# Side chains at the interface of a minibinder and a PIN domain

The target is a PIN domain-containing protein from Microcystis.

Target sequence: MKVVIDTNILVSAILKGRLPRTVIQFVIESNKIEWIVSETILTEYKDVVSRPKFKLSEGVIREWYRIFDTVPRLIDVHSTVDFPRDRSDAKFLACVMTSDADFLITGDKDFEEVDNLGSTTIISASEFKALVIDPVADEES

Starting minibinder sequence: SRALREIVDRLDEIIEGAEGYSKRTLIRGSLSIIKMMYEAEPFITRRQRRELSRVAGDLSDFVLDFNRGRLTNREAVEMLREVRDRVRRIIRL

Predicted starting complex, target first:
């Protein structure tokens, strides 16, 4: 299963939102999920965890950098992908189209307006938990 | 129980409107049903919960296959009808 994760899920997990943290942890630990990133997305992830306003220790920031460098699969995204370059979500849309990702995981409803993502479904963190995580939890109980 | 009847009512709504629905609309409708099934668990008996969890798992597998283009919209609607019949039987447990 291929997933692309909106940076806002990562931000919410840093702010200790229970649901986004559950999703990120599951994606990191699962051997059946391919976490897909582009260089632009990876750069944004690293920038976000480094922001002083989150007051993360150097040790925590280094741990996030190690995760971002080792867990996701980095893909090459062509600049000619057919999305407006000035929209803030364009990097995620380009990444899903290039990778043929199954899901784009977001906590934001702004992507609900996007058509023609091919086989990619835009899915909330709560929907991903119900679809992918909760079935695994029921098998273990 | 009220929780299980709400699931049936939502399934009825999706199935009745299905002829005009896109693949994306059917997937999102199915995701809402799965969420309702897990949310219903505290409000039903242990036997009902066990059977509902099996239905939720089966529906999740179908949604993943449908998302990957392995099912037509018509096949997905027939699966939702089967899910509705299974939930109706669970109400009677």
């Amino acid at each position: 299963m291929k997933v692309v994760i909106d940076t806002n899920i990562l931000v919410s997990a840093i702010l200790k939102g229970r649901l986004p943290r559950t999703v990120i942890q599951f994606v990191i630990e699962s051997n059946k999920i391919e976490w897909i990133v582009s260089e632009t997305i990876l750069t944004e992830y690293k920038d976000v965890v480094s922001r002083p306003k989150f007051k993360l220790s150097e040790g925590v920031i280094r741990e996030w950098y190690r995760i971002f460098d080792t867990v996701p699969r980095l893909i090459d995204v062509h600049s000619t992908v057919d999305f407006p370059r000035d929209r803030s979500d364009a990097k995620f849309l380009a990444c899903v189209m290039t990778s043929d990702a199954d899901f784009l995981i977001t906590g934001d409803k702004d992507f609900e307006e996007v058509d023609n993502l091919g086989s990619t479904t835009i899915i909330s963190a709560s929907e991903f938990k119900a679809l992918v995580i909760d079935p695994v939890a029921d098998e273990e109980s | 129980s009220r929780a299980l009847r709400e699931i049936v009512d939502r399934l009825d709504e999706i199935i009745e409107g299905a002829e005009g629905y896109s693949k994306r609309t059917l997937i999102r409708g199915s995701l809402s049903i799965i969420k309702m099934m897990y949310e219903a668990e505290p409000f039903i008996t242990r036997r009902q919960r066990r059977e509902l969890s099996r239905v939720a798992g089966d529906l999740s597998d179908f949604v993943l296959d449908f998302n990957r283009g392995r099912l037509t919209n018509r096949e997905a609607v027939e699966m939702l009808r089967e899910v509705r019949d299974r939930v109706r039987r669970i109400i009677r447990l």

Every complex described here is modeled, and every binding outcome is a prediction from those models, not a measurement.

## Binder helices 2 and 3 and the target's acidic residues

The first mutant changes K to V at position 35 in binder helix 2, and G to V at position 57 in helix 3. K35 hydrogen-bonds to target S126 and lies against E127 and A130, while G57 has no lasting contact.

Predicted binding is stronger, and this mutant becomes the running best. V35 touches target E127, V57 meets P135, and binder Y38 replaces S53 as the hydrogen-bond partner of target D138. Added nonpolar contact may help, but neither valine can be credited alone.

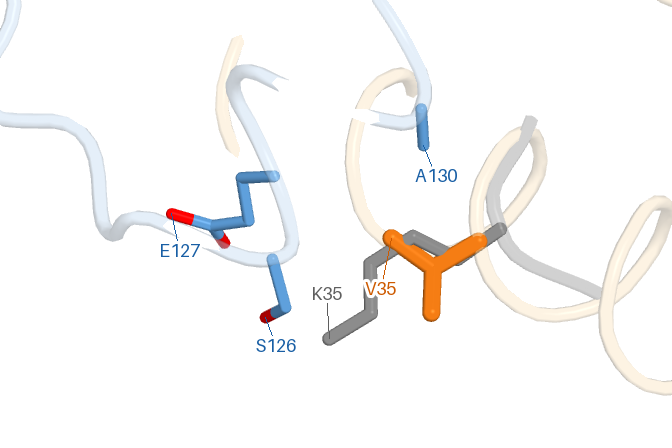
K to V at position 35, with the old side chain gray, the new one orange, and target S126, E127 and A130 blue. Dashes in these pictures mark polar contacts in a single prediction; a bond that most other predictions lack is treated as absent in the text.

In helix 3, R to E at position 68 replaces an arginine that forms a salt bridge with target D102. The mutant is a poorer predicted binder. E68 puts a negative charge beside that aspartate, probably turning attraction into repulsion.

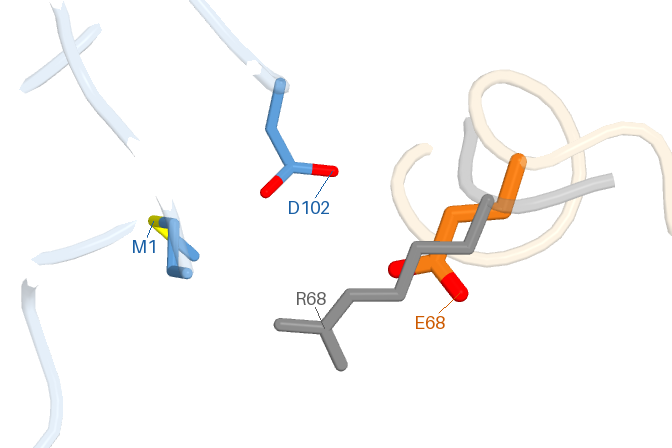
R to E at position 68, near target M1 and D102.

Binder Y38 rests on target A130 and D134 and hydrogen-bonds to D138. With Y to T at position 38, predicted binding is weaker. T38 hydrogen-bonds to D134 and binder I34 gains contact with target L131, but threonine seems too short to cover the tyrosine's surface or reach D138.

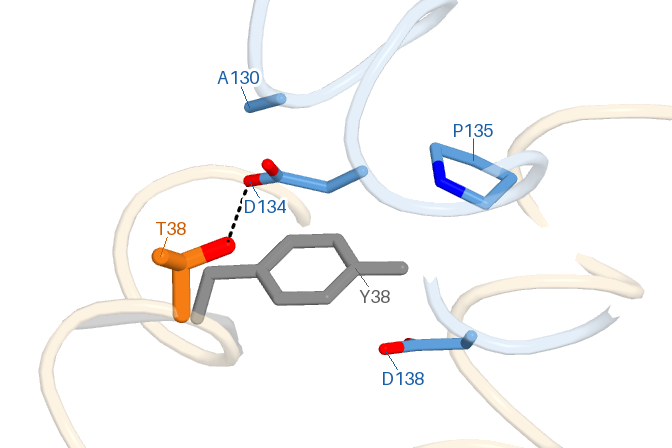
Y to T at position 38, with target A130, D134 and D138.

Next comes S to R at position 53 in helix 3, where serine only grazes target D138. By the model, this mutant is more likely to bind, and it becomes the running best. R53 lies against D138 and forms a salt bridge with it, while binder E41 no longer sits near that like charge. Better charge pairing is the likely reason.

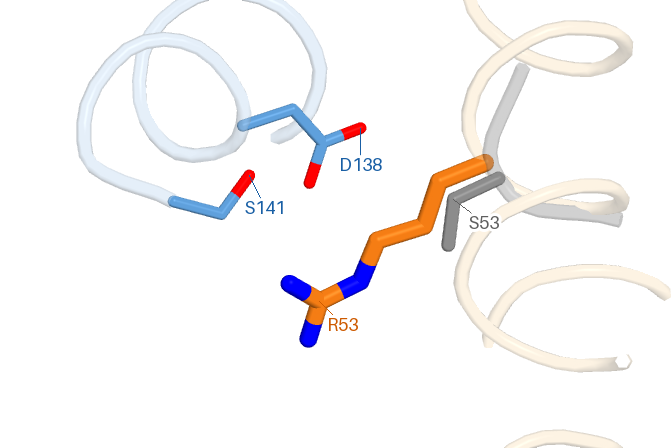
S to R at position 53, beside target D138 and S141.

## The nonpolar patch around target L131 and its borders

Binder L31, in helix 2, nestles against target I123 and L131. Changing L to T at position 31 makes predicted binding far weaker. T31 touches target E127 instead, and binder R53 loses its salt bridge to D138. A small polar residue probably leaves the nonpolar patch poorly covered.

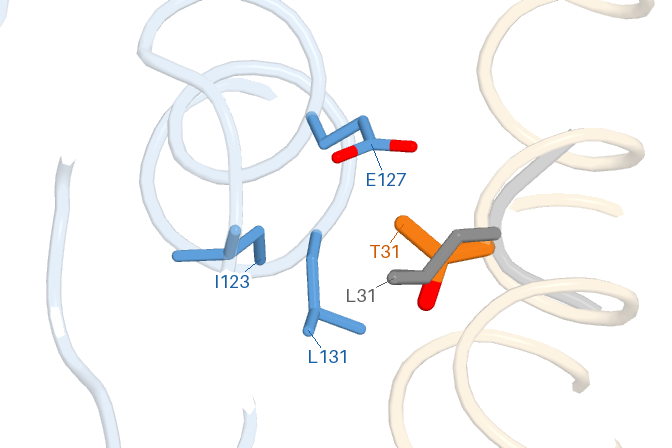
L to T at position 31, with target I123, E127 and L131.

L to M at position 31 offers those same leucine partners, I123 and L131, a flexible nonpolar chain. The result is a poorer predicted binder. M31 keeps both contacts and adds target E127, so the contacts do not explain the loss; leucine's shape may simply fit better.

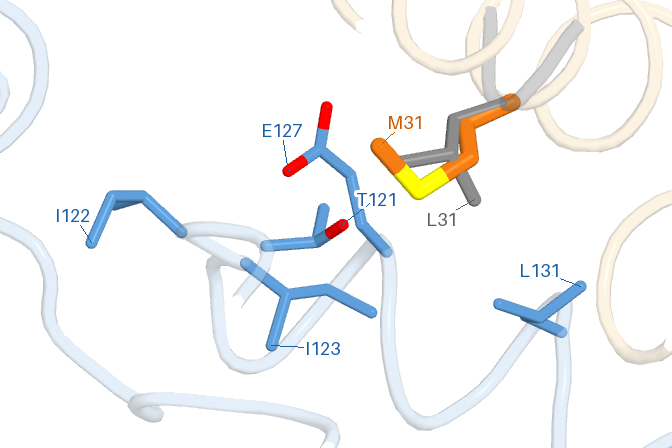
L to M at position 31, facing target I123, E127 and L131.

One mutant combines V to R at position 35 with Y to K at position 38. The valine touches target E127, and the tyrosine A130, D134 and D138. Predicted binding weakens. K38 contacts D134 and forms a salt bridge with D138, but R35 finds no stable partner, and binder D61 now sits near the like charge of target E139. The costs may outweigh the new bridge, though the two changes cannot be separated.

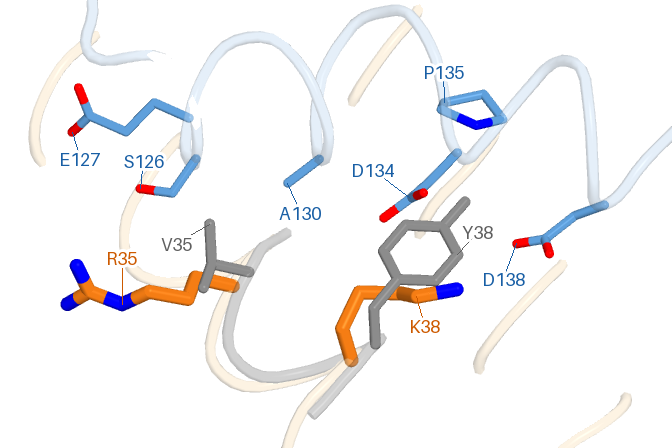
V to R at position 35 and Y to K at position 38, with target E127, D134 and D138.

In helix 3, R to H at position 53 accompanies V to Y at position 63. R53 pairs with target D138, and V63 touches L131. The model makes this mutant far less likely to bind. H53 still touches D138 but forms no salt bridge, Y63 contacts target F103 and L131, and binder R24 gains a hydrogen bond to the backbone of target E112. Lost charge, added bulk or both could be responsible.

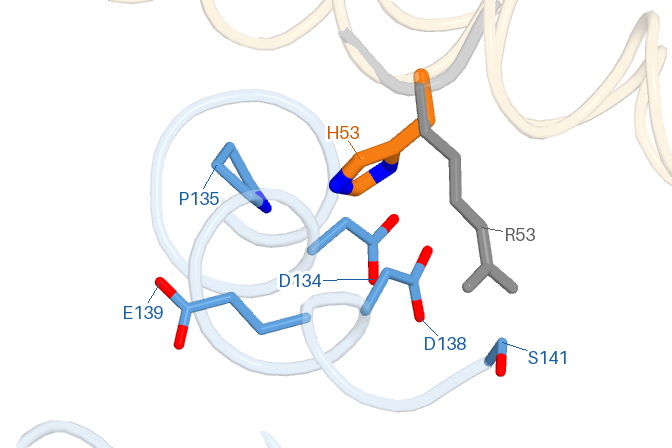
R to H at position 53, near target D134, D138 and E139.

Binder I27, in helix 2, just brushes target T121. After I to E at position 27, predicted binding is much weaker. E27 gains a hydrogen bond to T121, so the contacts alone give no explanation. Partly burying a charge may cost more than that bond returns.

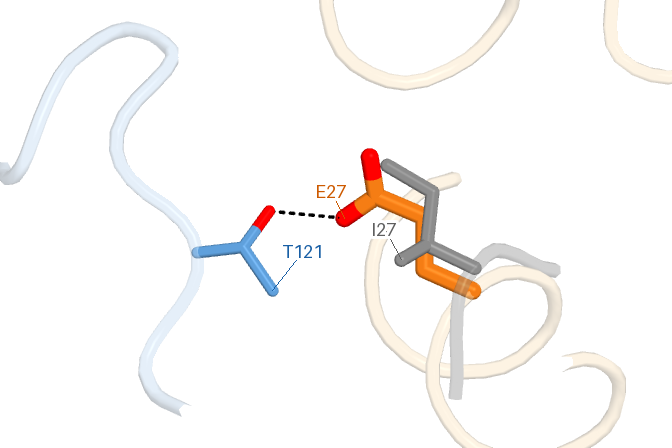
I to E at position 27, beside target T121.

L to W at position 31 puts a large ring system where leucine meets target I123 and L131. This is a far poorer predicted binder. The model finds no reliable placement, so new contacts cannot be read, but tryptophan is plausibly too bulky.

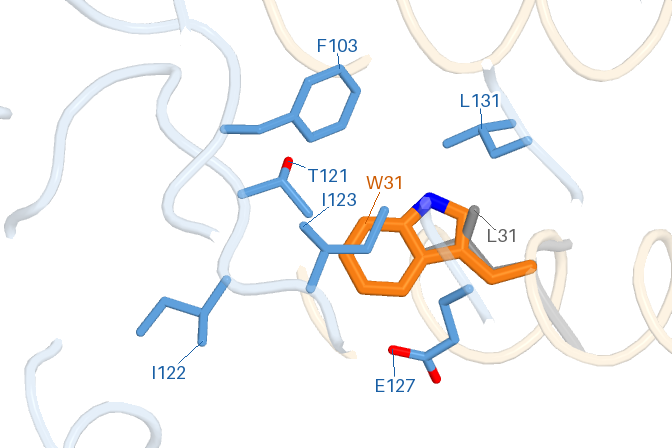
L to W at position 31, with target F103, I123 and L131.

The next mutant pairs I to V at position 27 with Y to F at position 38. I27 grazes target T121, while Y38 covers A130 and D134 and hydrogen-bonds to D138. Predicted binding is far weaker. V27 still skims T121, F38 rests on A130, D134 and P135, and binder V35 gains contact with A130. Phenylalanine lacks the hydroxyl needed to bond to D138, which may matter, though the smaller residue at 27 could contribute too.

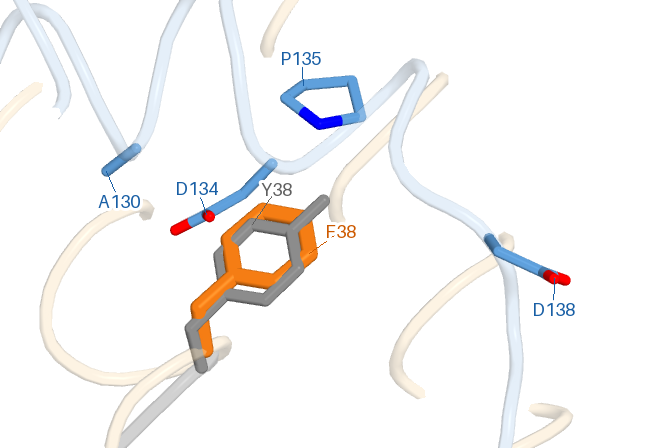
Y to F at position 38, with target A130, D134, P135 and D138.

L to I at position 31 comes with I to Y at position 34. L31 contacts target I123 and L131, and I34, one helical turn along, contacts A130. Binding is much less likely, by the model. Neither new residue can be placed with confidence; altered branching or the larger ring might spoil the fit.

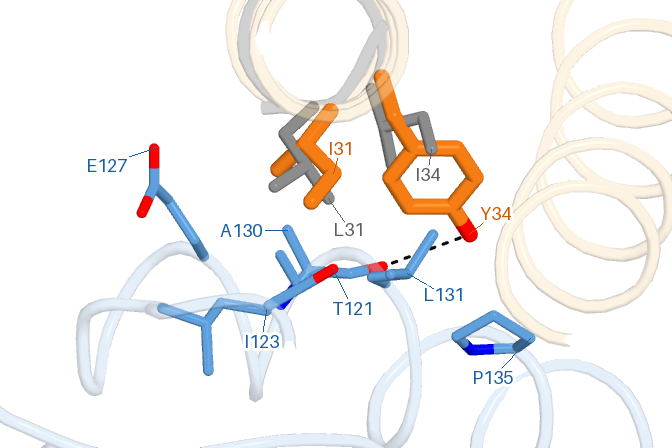
L to I at position 31 and I to Y at position 34, near target I123, A130 and L131.

Another mutant joins I to P at position 27 with S to W at position 60. I27 lightly touches target T121, and S60, in helix 3, sits against L131. It is a much poorer predicted binder, with no dependable modeled arrangement. Proline can disrupt a helix and tryptophan may crowd the interface, so either could be the cause.

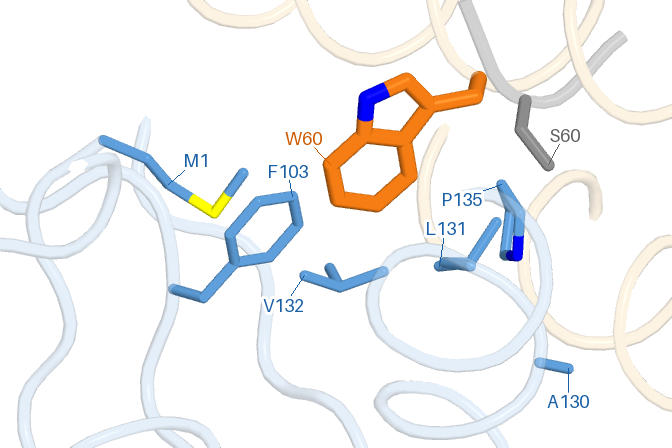
S to W at position 60, with target F103, L131 and V132.

## Binder helix 2 along target S126 to D138

Y to R at position 38 replaces the tyrosine that lies on target A130 and D134 and hydrogen-bonds to D138. Predicted binding is stronger, and the change joins the running best. R38 retains contact with A130 and D134 and forms salt bridges with both D134 and D138, while binder I34 gains contact with target L131. Arginine seems to combine tyrosine's reach with a broad charged tip that engages both aspartates, whereas the earlier lysine bridges only to D138.

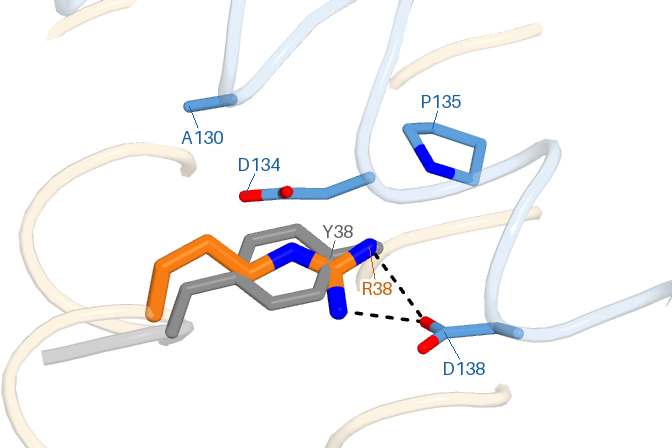
Y to R at position 38, facing target A130, D134 and D138.

Binder V35 leans on target E127. With V to N at position 35, the mutant is less likely to bind, by the model. N35 trades that contact for a hydrogen bond to target S126, which may be worth little in competition with water.

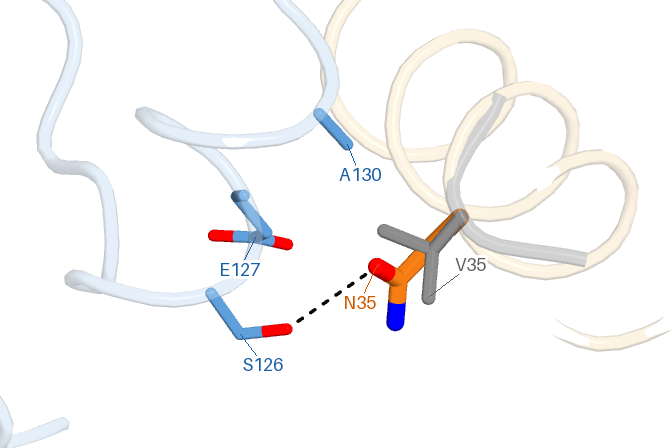
V to N at position 35, with target S126, E127 and A130.

V to N at position 35 now appears alongside I to L at position 27. In the running best, V35 contacts target E127 and I27 skims T121. Predicted binding is weaker. L27 settles against T121 and binder V57 reaches D138, but N35 only brushes S126, E127 and A130, and binder N67 loses its hydrogen bond to the backbone of target D102. The asparagine is a plausible cause, since it is also unfavorable alone.

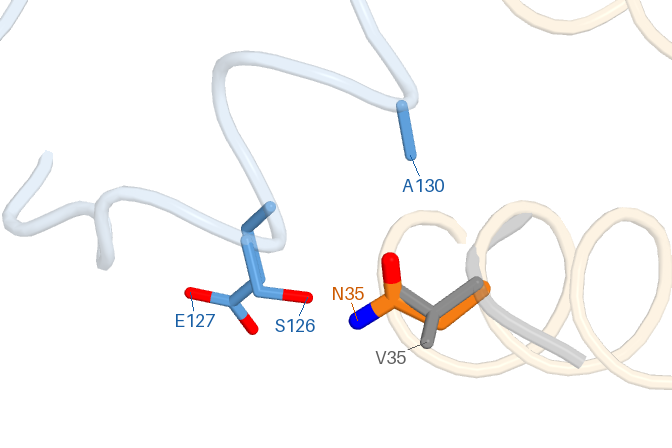
V to N at position 35 in the double mutant, near target S126, E127 and A130.

## The surface around target F103 and the interface rim

Binder L64, in helix 3, fits against target M1, F103 and L131. L to Y at position 64 gives a far poorer predicted binder. Y64 retains only M1, suggesting that its rigid, polar-tipped ring cannot settle into this nonpolar cluster.

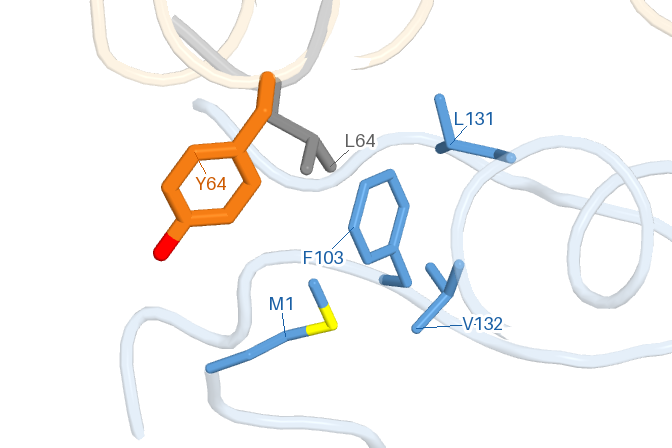
L to Y at position 64, with target M1, F103 and L131.

V to L at position 35 is paired with D to S at position 61. V35 touches target E127, while D61 lies near the like charge of E139. Predicted binding is about the same, and the running best stays. L35 contacts target S126, and S61 has no consistent partner. Both changes may be neutral, or their effects may cancel.

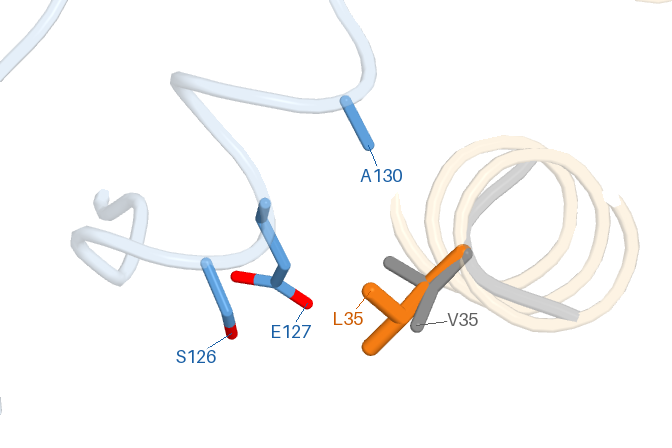
V to L at position 35, beside target S126, E127 and A130.

## The whole interface

The best design in the series is: SRALREIVDRLDEIIEGAEGYSKRTLIRGSLSIIVMMREAEPFITRRQRRELRRVAVDLSDFVLDFNRGRLTNREAVEMLREVRDRVRRIIRL

It carries K to V at position 35, Y to R at position 38, S to R at position 53 and G to V at position 57. Its predicted binding is far stronger than the start's, and its interface is modeled with confidence.

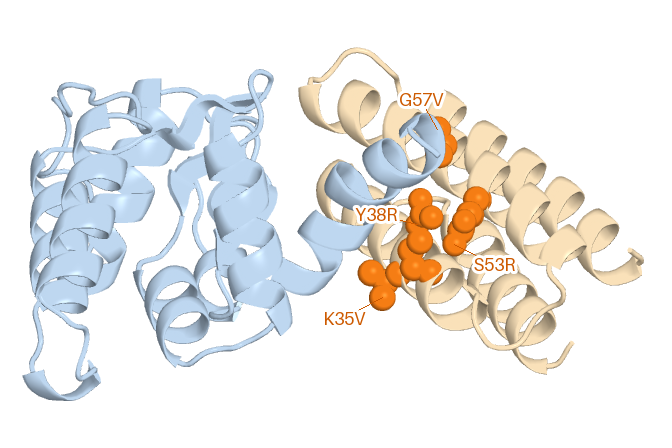
The final complex, with the target pale blue, the binder pale orange and side chains that differ from the start as orange spheres.

The predictions favor a closely fitted nonpolar center. Binder positions 31 and 64 do best with leucine, covering target I123, L131, M1 and F103, with binder I34, S60 and V63 also gathered around L131. Valines at 35 and 57 add contact nearby.

Around that center, the model favors arginines facing acidic residues: binder R38 with target D134 and D138, R53 with D138, and R68 with D102. Binder R28 also pairs with target E127, and N67 hydrogen-bonds to T121 and the D102 backbone, though neither position is varied.

The predictions argue against glutamate at binder positions 27 and 68, asparagine at 35, threonine at 38, and bulky aromatic rings in place of the central leucines.